Designing a nanobody against a Ruminococcus CPCC family protein

The target is a cysteine-rich protein of the CPCC family from Ruminococcus, and this sequence may cover just one domain of it. The site is a patch of beta strands with neighbouring loops and a bit of helix.

Target sequence: MKVEKIQEYDIVKIKENGVVGTVVDIYSTKERKFYTVEDDARNADGGFDLYTCTEEQIEKVMNMEEMKCPCCGKRTVSEYDICDVCNWENDPVQLANPKLKGGANEMSLQEAIEAFKNGKEVK

Starting nanobody: EVQLQASGGGLVQAGGSLRLSCAASGRTSSIAAMAWFRQAPGKEREFVTAINWSDGSTSYTDSVKGRFTISRDNAKNTVYLEMNSLKPEDTAVYYCATAKAKILGDDVPSELMDYWGQGTQVTVSS

Predicted complex (target, then binder):
């Protein structure tokens, strides 16, 4: 039987409300683990909501610990690494939402892939 | 900094009712949730109930569901705990606390709360 661990900085979805966010803290007791999830979308006050969740309330969206750069494919990168070939910062929110601009990168992933293909700056 | 003032405890017979209140002051804009915990003699502090500030959603530990009700008055930065059908097992010091994170489960460890009030004693005689 295979049990997938949720780790700090994993991207998770909160089942109850559909929020996709980042695990920023894990607190373990003898009986269970509690996860602090930061909603990566800004709230009405311009900040980021935090949620305290149990393991049953969240599911891992993707594993980003080591993968090929999603923009250029030429380097192995971890979460939030800046690829030294194409300059794409491996933002898990933009990876999960390829049209999203304004995360760790000004461009969306789709825009960055096209820019790299055409010899343009990725930013 | 948040200061919390809990009140409303006392002595009541089994089957009776009490209403606790907890008023928050100071930097209350940081509050995402308020919760009640209780601690009986010789036992660890345990979660009782919580209310999330923005949407009013609530959670309760199983042993109090149907008997206790948490509510809030945002204008007064105050939460209330109405306790009905009280049992001797409910005897404890009741503490209110705040958190910067919303509480989605039916449990939260006390170590994840940010500010604590002084307790108020609830005693339920048989």
């Amino acid at each position: 039987m295979k049990v997938e661990k949720i780790q700090e900085y994993d991207i998770v979805k909160i089942k109850e409300n559909g929020v996709v966010g980042t695990v920023v803290d894990i607190y373990s007791t003898k009986e269970r683990k509690f996860y602090t999830v930061e909603d990566d979308a800004r709230n009405a006050d311009g900040g980021f909501d935090l949620y305290t969740c149990t393991e049953e309330q969240i599911e891992k969206v993707m594993n980003m610990e080591e993968m090929k750069c999603p923009c250029c494919g030429k380097r192995t990168v971890s979460e939030y690494d800046i690829c030294d070939v194409c300059n794409w910062e491996n933002d898990p929110v933009q990876l999960a939402n390829p049209k999203l601009k304004g995360g760790a990168n000004e461009m969306s992933l789709q825009e960055a892939i096209e820019a790299f293909k055409n010899g343009k700056e990725v930013k | 900094e948040v200061q919390l003032q809990a009140s409303g405890g006392g002595l009541v017979q089994a089957g009776g009712s009490l209403r606790l209140s907890c008023a928050a002051s100071g930097r209350t804009s940081s509050i995402a949730a308020m919760a009640w915990f209780r601690q009986a003699p010789g036992k660890e502090r345990e979660f009782v109930t919580a209310i999330n500030w923005s949407d009013g959603s609530t959670s309760y530990t199983d042993s109090v569901k149907g008997r206790f009700t948490i509510s809030r008055d945002n204008a007064k930065n105050t939460v209330y705990l109405e306790m009905n059908s009280l049992k001797p097992e409910d005897t404890a010091v009741y503490y209110c606390a705040t958190a910067k994170a919303k509480i989605l489960g039916d449990d939260v460890p006390s170590e994840l709360m940010d500010y604590w009030g002084q307790g108020t004693q609830v005693t339920v005689s048989s």

Every structure and every conclusion about binding here is computed, not measured. Numbering runs sequentially along each chain, without an antibody scheme. Residues numbered 100 and up belong to the binder's CDR3, and lower numbers are the target's unless I say otherwise. Each step modifies the working design, the best one so far.

The first step combines L104D and E111T. L104 packs against I14 and Y51, with its backbone hydrogen bonded to T52 and Q57, while E111 rests on Y27. The variant shows greatly reduced predicted binding. No reliable complex emerges, so I can only suspect that aspartate is a poor match for the greasy surface leucine covers.

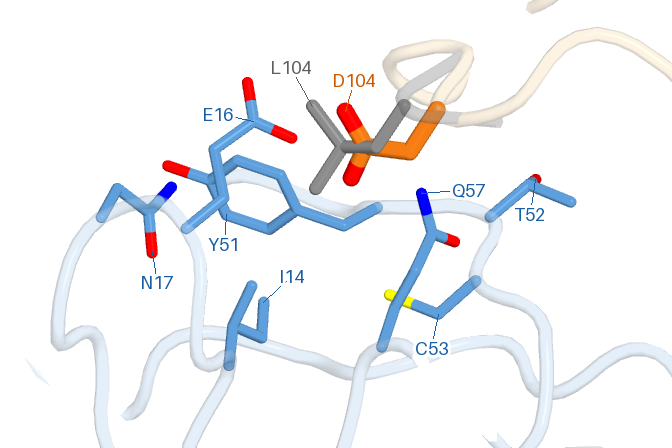
L104D overlaid on the earlier pose near I14, Y51 and Q57, with the old side chain gray, the new one orange and target residues blue. Dashes in these pictures mark polar contacts in a single prediction; a bond that most other predictions lack is treated as absent in the text.

Next come G105P and L112F. G105 only grazes T52 and Q57, and L112 touches Y27. My guess from the modelling is that the pair strengthens binding, and it becomes the working design. P105 sits against F34, T52, C53 and T54, while F112 spans Y27, F34 and T52. L104 also reaches E16, though D107 loses a salt bridge to R32. Proline probably adds packing and stiffens the loop, but either substitution could contribute.

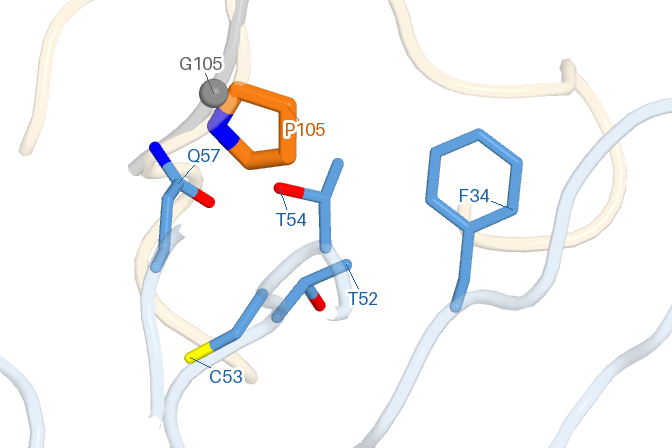
G105P beside F34, T52, C53 and T54.

Now take L104P with P109T. L104 covers I14, E16 and Y51, and P109 lies on Y27 and F34. Here's the takeaway: predicted binding deteriorates sharply. The model finds no convincing arrangement. Proline has no backbone NH, which may disrupt the pairing of 104 with T52, and threonine gives up a ring that lay against aromatic side chains.

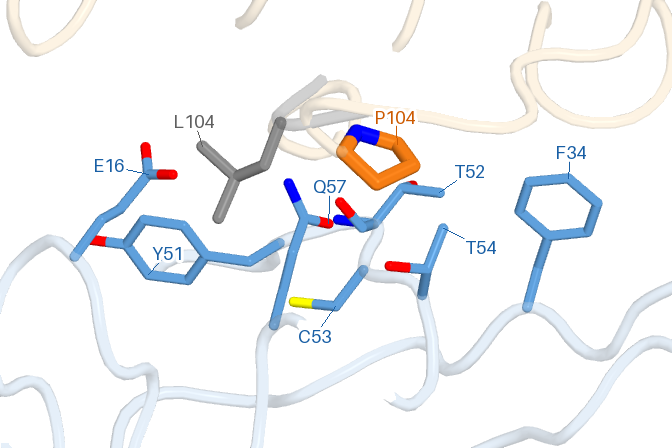
L104P overlaid on the earlier pose near Y51, T52 and Q57.

P105F and E111R replace the proline on F34 and T52 through T54, and the glutamate on Y27. By prediction, this variant should bind less tightly than the working design. Yet F105 keeps the same neighbours, and R111 adds a salt bridge to D25. The contacts don't explain the loss, although proline's rigidity may be missed.

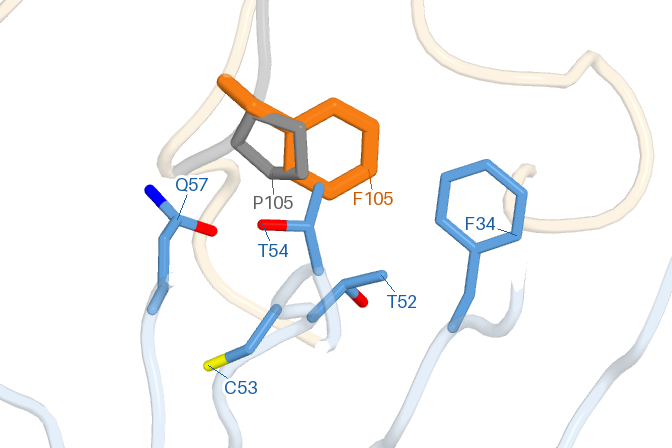
P105F beside F34, T52, C53 and T54.

The following step pairs P105G with F112P, changing both residues that share F34 and T52. When introduced into this binder, they are predicted to impair binding severely. G105 merely brushes E16 and Q57, and P112 keeps Y27 and T52 but not F34. Although E111 picks up T29, P109 leaves Y27, and L104 loses E16 and its backbone bond to T52. Such scattered changes suggest the whole loop shifts.

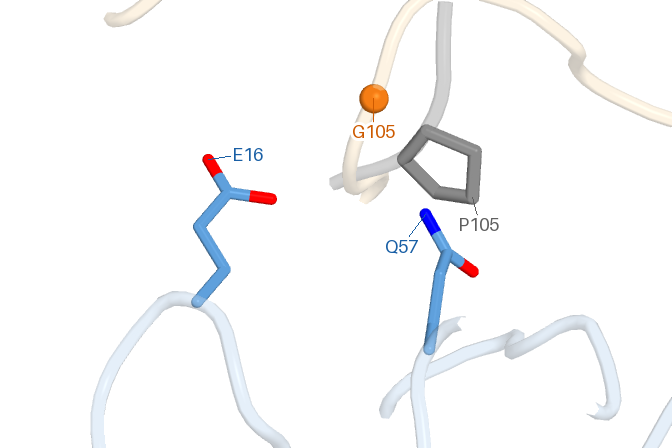
P105G near E16 and Q57, with the old binder overlaid on the new pose.

L104R and P105W alter adjacent residues, the leucine on I14, E16 and Y51 and the proline on F34 and T52 through T54. Computed binding with them worsens dramatically. There is no trustworthy pose, but two larger side chains, one charged, could crowd a stretch that runs close to the target.

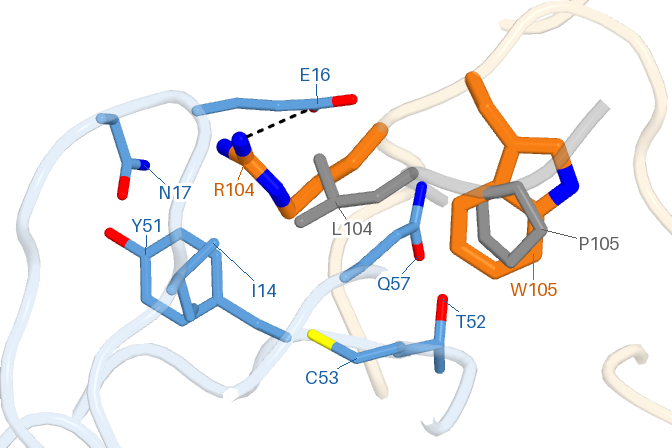
L104R and P105W with I14, E16, Y51 and T52.

Then there are K100P and L104S. K100 hardly reaches L50, whereas L104 contacts I14, E16 and Y51. The variant shows reduced predicted binding. P100 stays marginal, and S104 retains the backbone bonds but none of leucine's packing. K102 gains a backbone bond to T52, while A101 loses Y51. Serine is probably too small and polar to cover this surface.

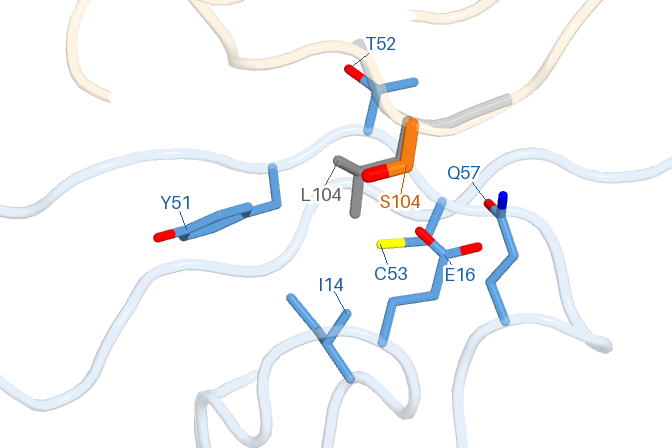
L104S with I14, E16, Y51 and T52.

A101D with F112P changes the alanine against L50 and Y51 and the phenylalanine against Y27, F34 and T52. My guess, given the prediction, is that this weakens binding drastically. No dependable pose results. Aspartate would put a charge against nonpolar surface near the acidic D49, and proline may distort the loop.

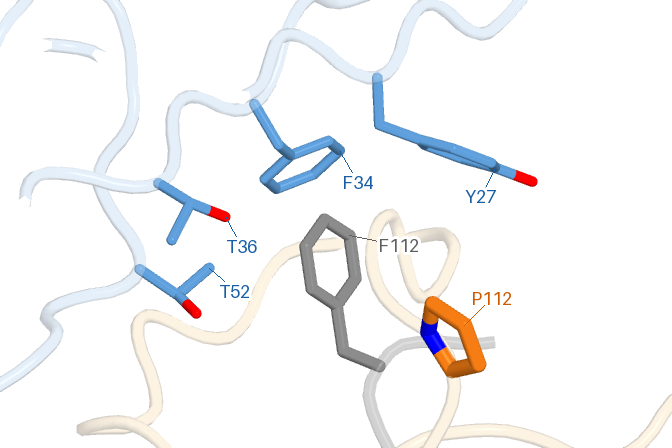
F112P overlaid on the earlier pose near Y27, F34 and T52.

L104E and E111D put acids in place of the leucine on I14, E16 and Y51 and the glutamate on Y27. The takeaway is that modelled binding deteriorates badly. E104 keeps its backbone bonds and touches Y51, T52 and C53, but leaves I14 and E16. D111 hydrogen bonds to Y27, and K102 to Y51. Those additions apparently can't offset the loss of leucine, and E16 may repel the new charge.

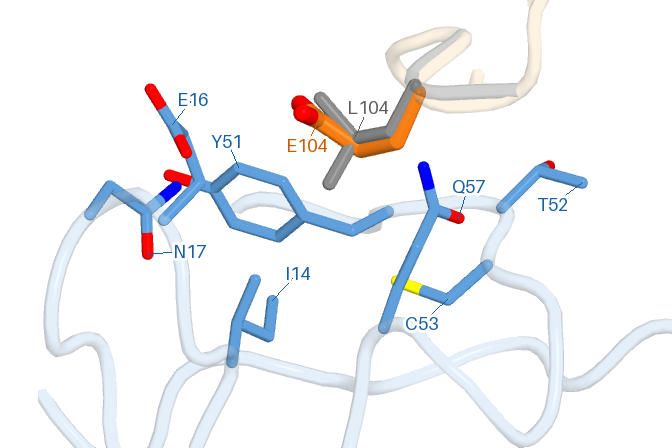
L104E with I14, E16, Y51 and C53.

Consider A101L and K102R. A101 touches L50 and Y51, while K102 lies on Y51, pairs its backbone with L50 and T52, and by now lacks the salt bridge to D49 it had at the start. This variant is expected to bind about as well as the working design, which stays in place. R102 restores that bridge and hydrogen bonds to Y51, while L101 trades Y51 for T52. The effects may cancel, or both may be small.

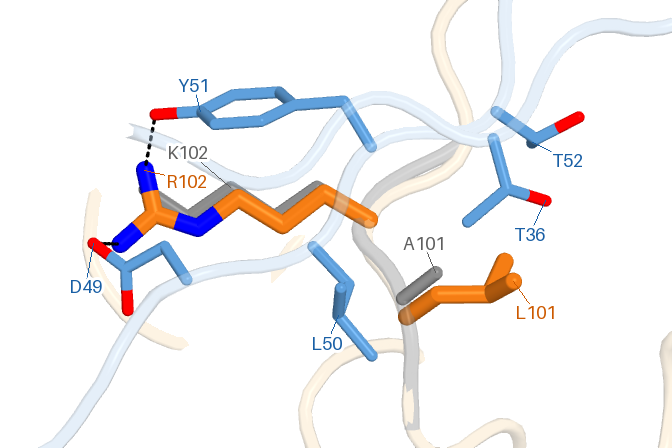
K102R and A101L with D49, L50, Y51 and T52.

Another step joins A32N, in the binder's CDR1, with F112P. The alanine has no consistent target contact, while F112 touches Y27, F34 and T52. Introduced together, they impair predicted binding heavily. N32 makes no steady contact either, P112 retains only Y27, and P109 loses Y27. That points toward the proline, though an indirect CDR1 effect is possible.

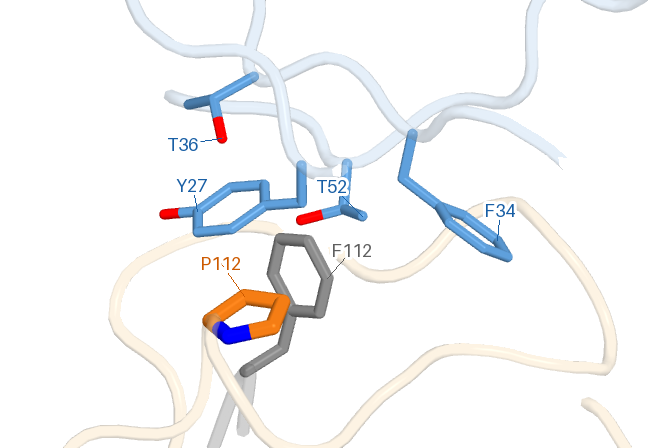
F112P beside Y27, F34 and T52.

L104T and V108L exchange the leucine on I14, E16 and Y51 and a valine on F34. Binding with this pair worsens in the prediction. L108 still meets F34, and T104 adds hydrogen bonds to Q57 and the T52 backbone but sheds leucine's packing. Polar bonds look like an inadequate replacement for nonpolar contact here.

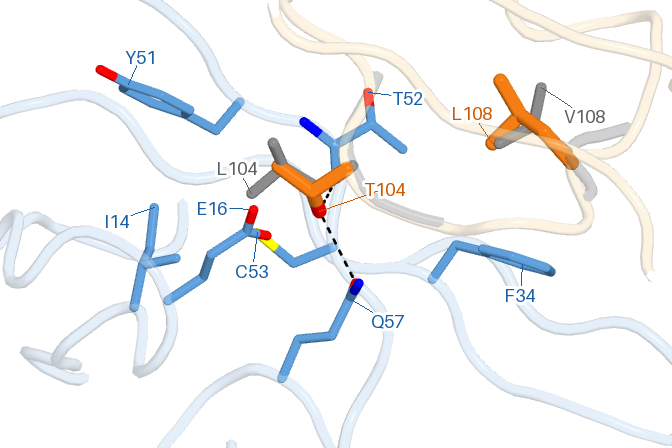
L104T and V108L with I14, F34, Y51, T52 and Q57.

P105L and F112P again change the two residues sharing F34 and T52. The variant shows much weaker predicted binding. It has no credible pose, plausibly because the loop loses a useful backbone constraint at 105 and acquires an awkward one at 112.

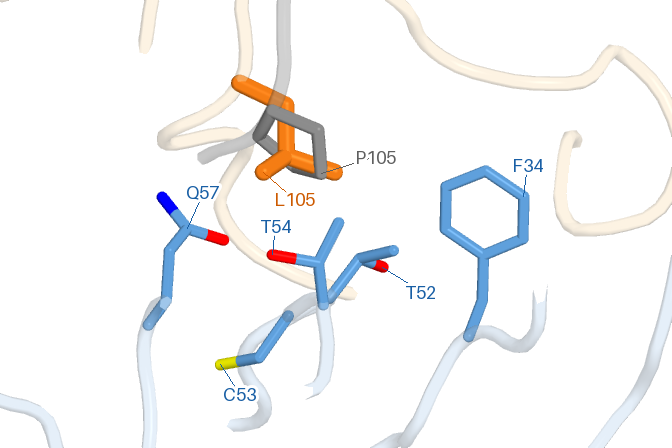
P105L beside F34, T52, C53 and T54.

P105I and F112L put branched aliphatic side chains at those same positions. My guess from the model is that they weaken binding. Both keep their other neighbours but lose T52, and L104 slips off I14. Being hydrophobic seems insufficient at 105, where proline's shape may help seat the adjacent leucine.

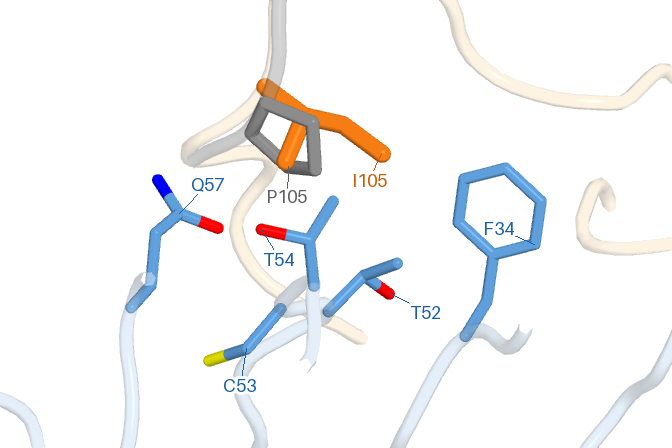
P105I beside F34, T52, C53 and T54.

Next, K102R is paired with F112S. K102 runs along L50 through T52, and F112 covers Y27, F34 and T52. The takeaway here is that predicted binding improves, so both substitutions enter the working design. R102 keeps the backbone pairing and forms a salt bridge to D49, while S112 hydrogen bonds to Y27. P109 gains T29, and D107 regains R32. Evidently 112 needn't be bulky. Since K102R brought no net gain alongside A101L, I can't credit arginine alone.

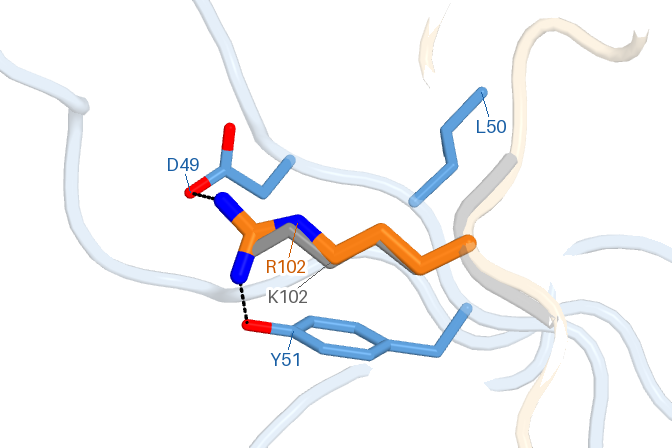
K102R with D49, L50 and Y51.

D107M and E111Y replace the aspartate bridging to R32 and the glutamate on Y27. The variant should, by prediction, bind more tightly, and it takes over as the working design. M107 gives up the bridge and only skims F34, while Y111 packs against Y27 and hydrogen bonds to D25. Tyrosine plausibly suits this aromatic and acidic pair, and removing two negative charges may also help.

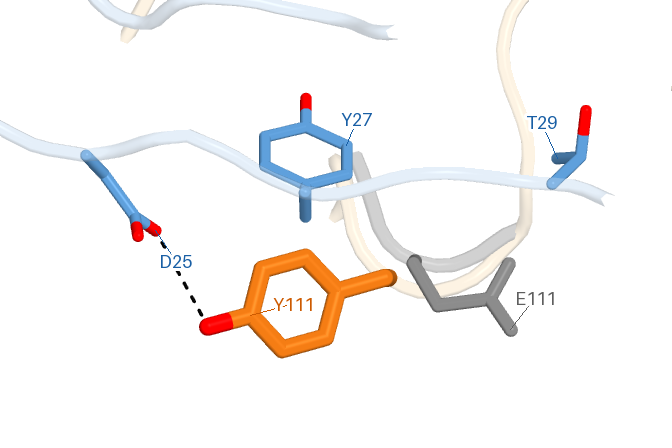
E111Y with D25, Y27 and T29.

R102Y and S112P replace the arginine bridging to D49 and the serine bonded to Y27. In this binder, they are computed to impair binding greatly. The model settles on no reliable complex. Tyrosine cannot form the salt bridge, and proline lacks serine's hydroxyl and restricts the backbone, so either could be responsible.

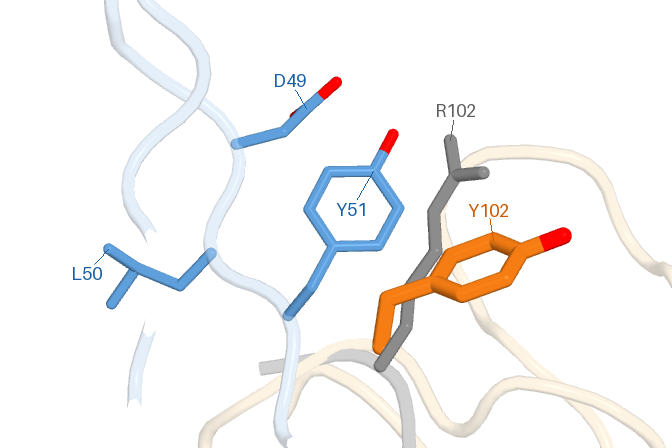
R102Y with D49, L50 and Y51.

A101S and Y111D change the alanine on L50 and Y51 and the tyrosine engaging D25 and Y27. Predicted binding with them worsens. S101 keeps its packing and adds a hydrogen bond to T52. D111 still touches Y27 but loses the bond to D25, and an acid near another acid is the likelier problem.

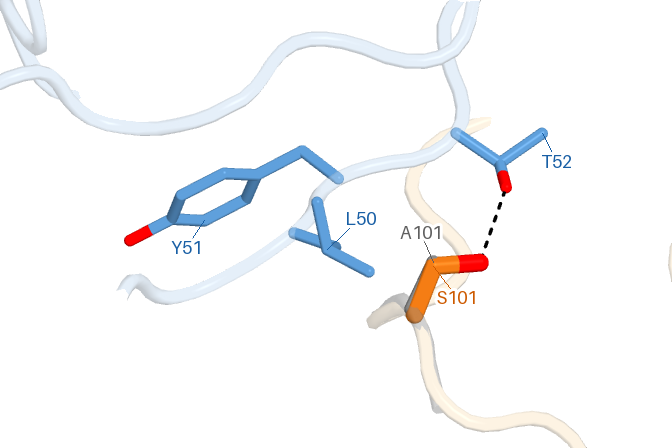
A101S with L50, Y51 and T52.

The best design overall is therefore the one reached with D107M and E111Y. Relative to the start it carries K102R, G105P, D107M, E111Y and L112S, and it is predicted to bind far better, with a confidently modelled interface.

Final sequence: EVQLQASGGGLVQAGGSLRLSCAASGRTSSIAAMAWFRQAPGKEREFVTAINWSDGSTSYTDSVKGRFTISRDNAKNTVYLEMNSLKPEDTAVYYCATAKARILPDMVPSYSMDYWGQGTQVTVSS

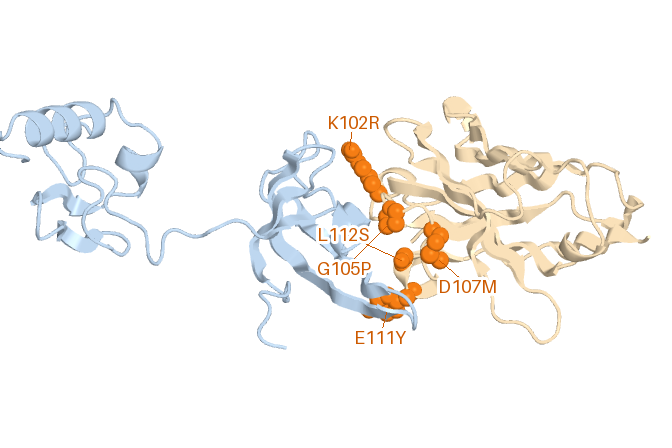
The final complex, with the target pale blue, the binder pale orange and side chains that differ from the start as orange spheres.

Substitutions always came in pairs, so preferences at single positions are inferences. The predictions favor a CDR3 that pairs its backbone with L50 and T52 through positions 102 and 104. Along that stretch they favor alanine at 101, arginine at 102 for D49, leucine at 104 over I14 and Y51, and proline at 105 against F34 and T52 through T54. V108 and P109 supply nonpolar cover for F34, with P109 also on Y27 and T29. Tyrosine at 111 suits D25 and Y27, and serine at 112 can hydrogen bond to Y27. They argue against charged, small polar or proline residues at 104, replacing P105, acids at 101 or 111, and proline at 112.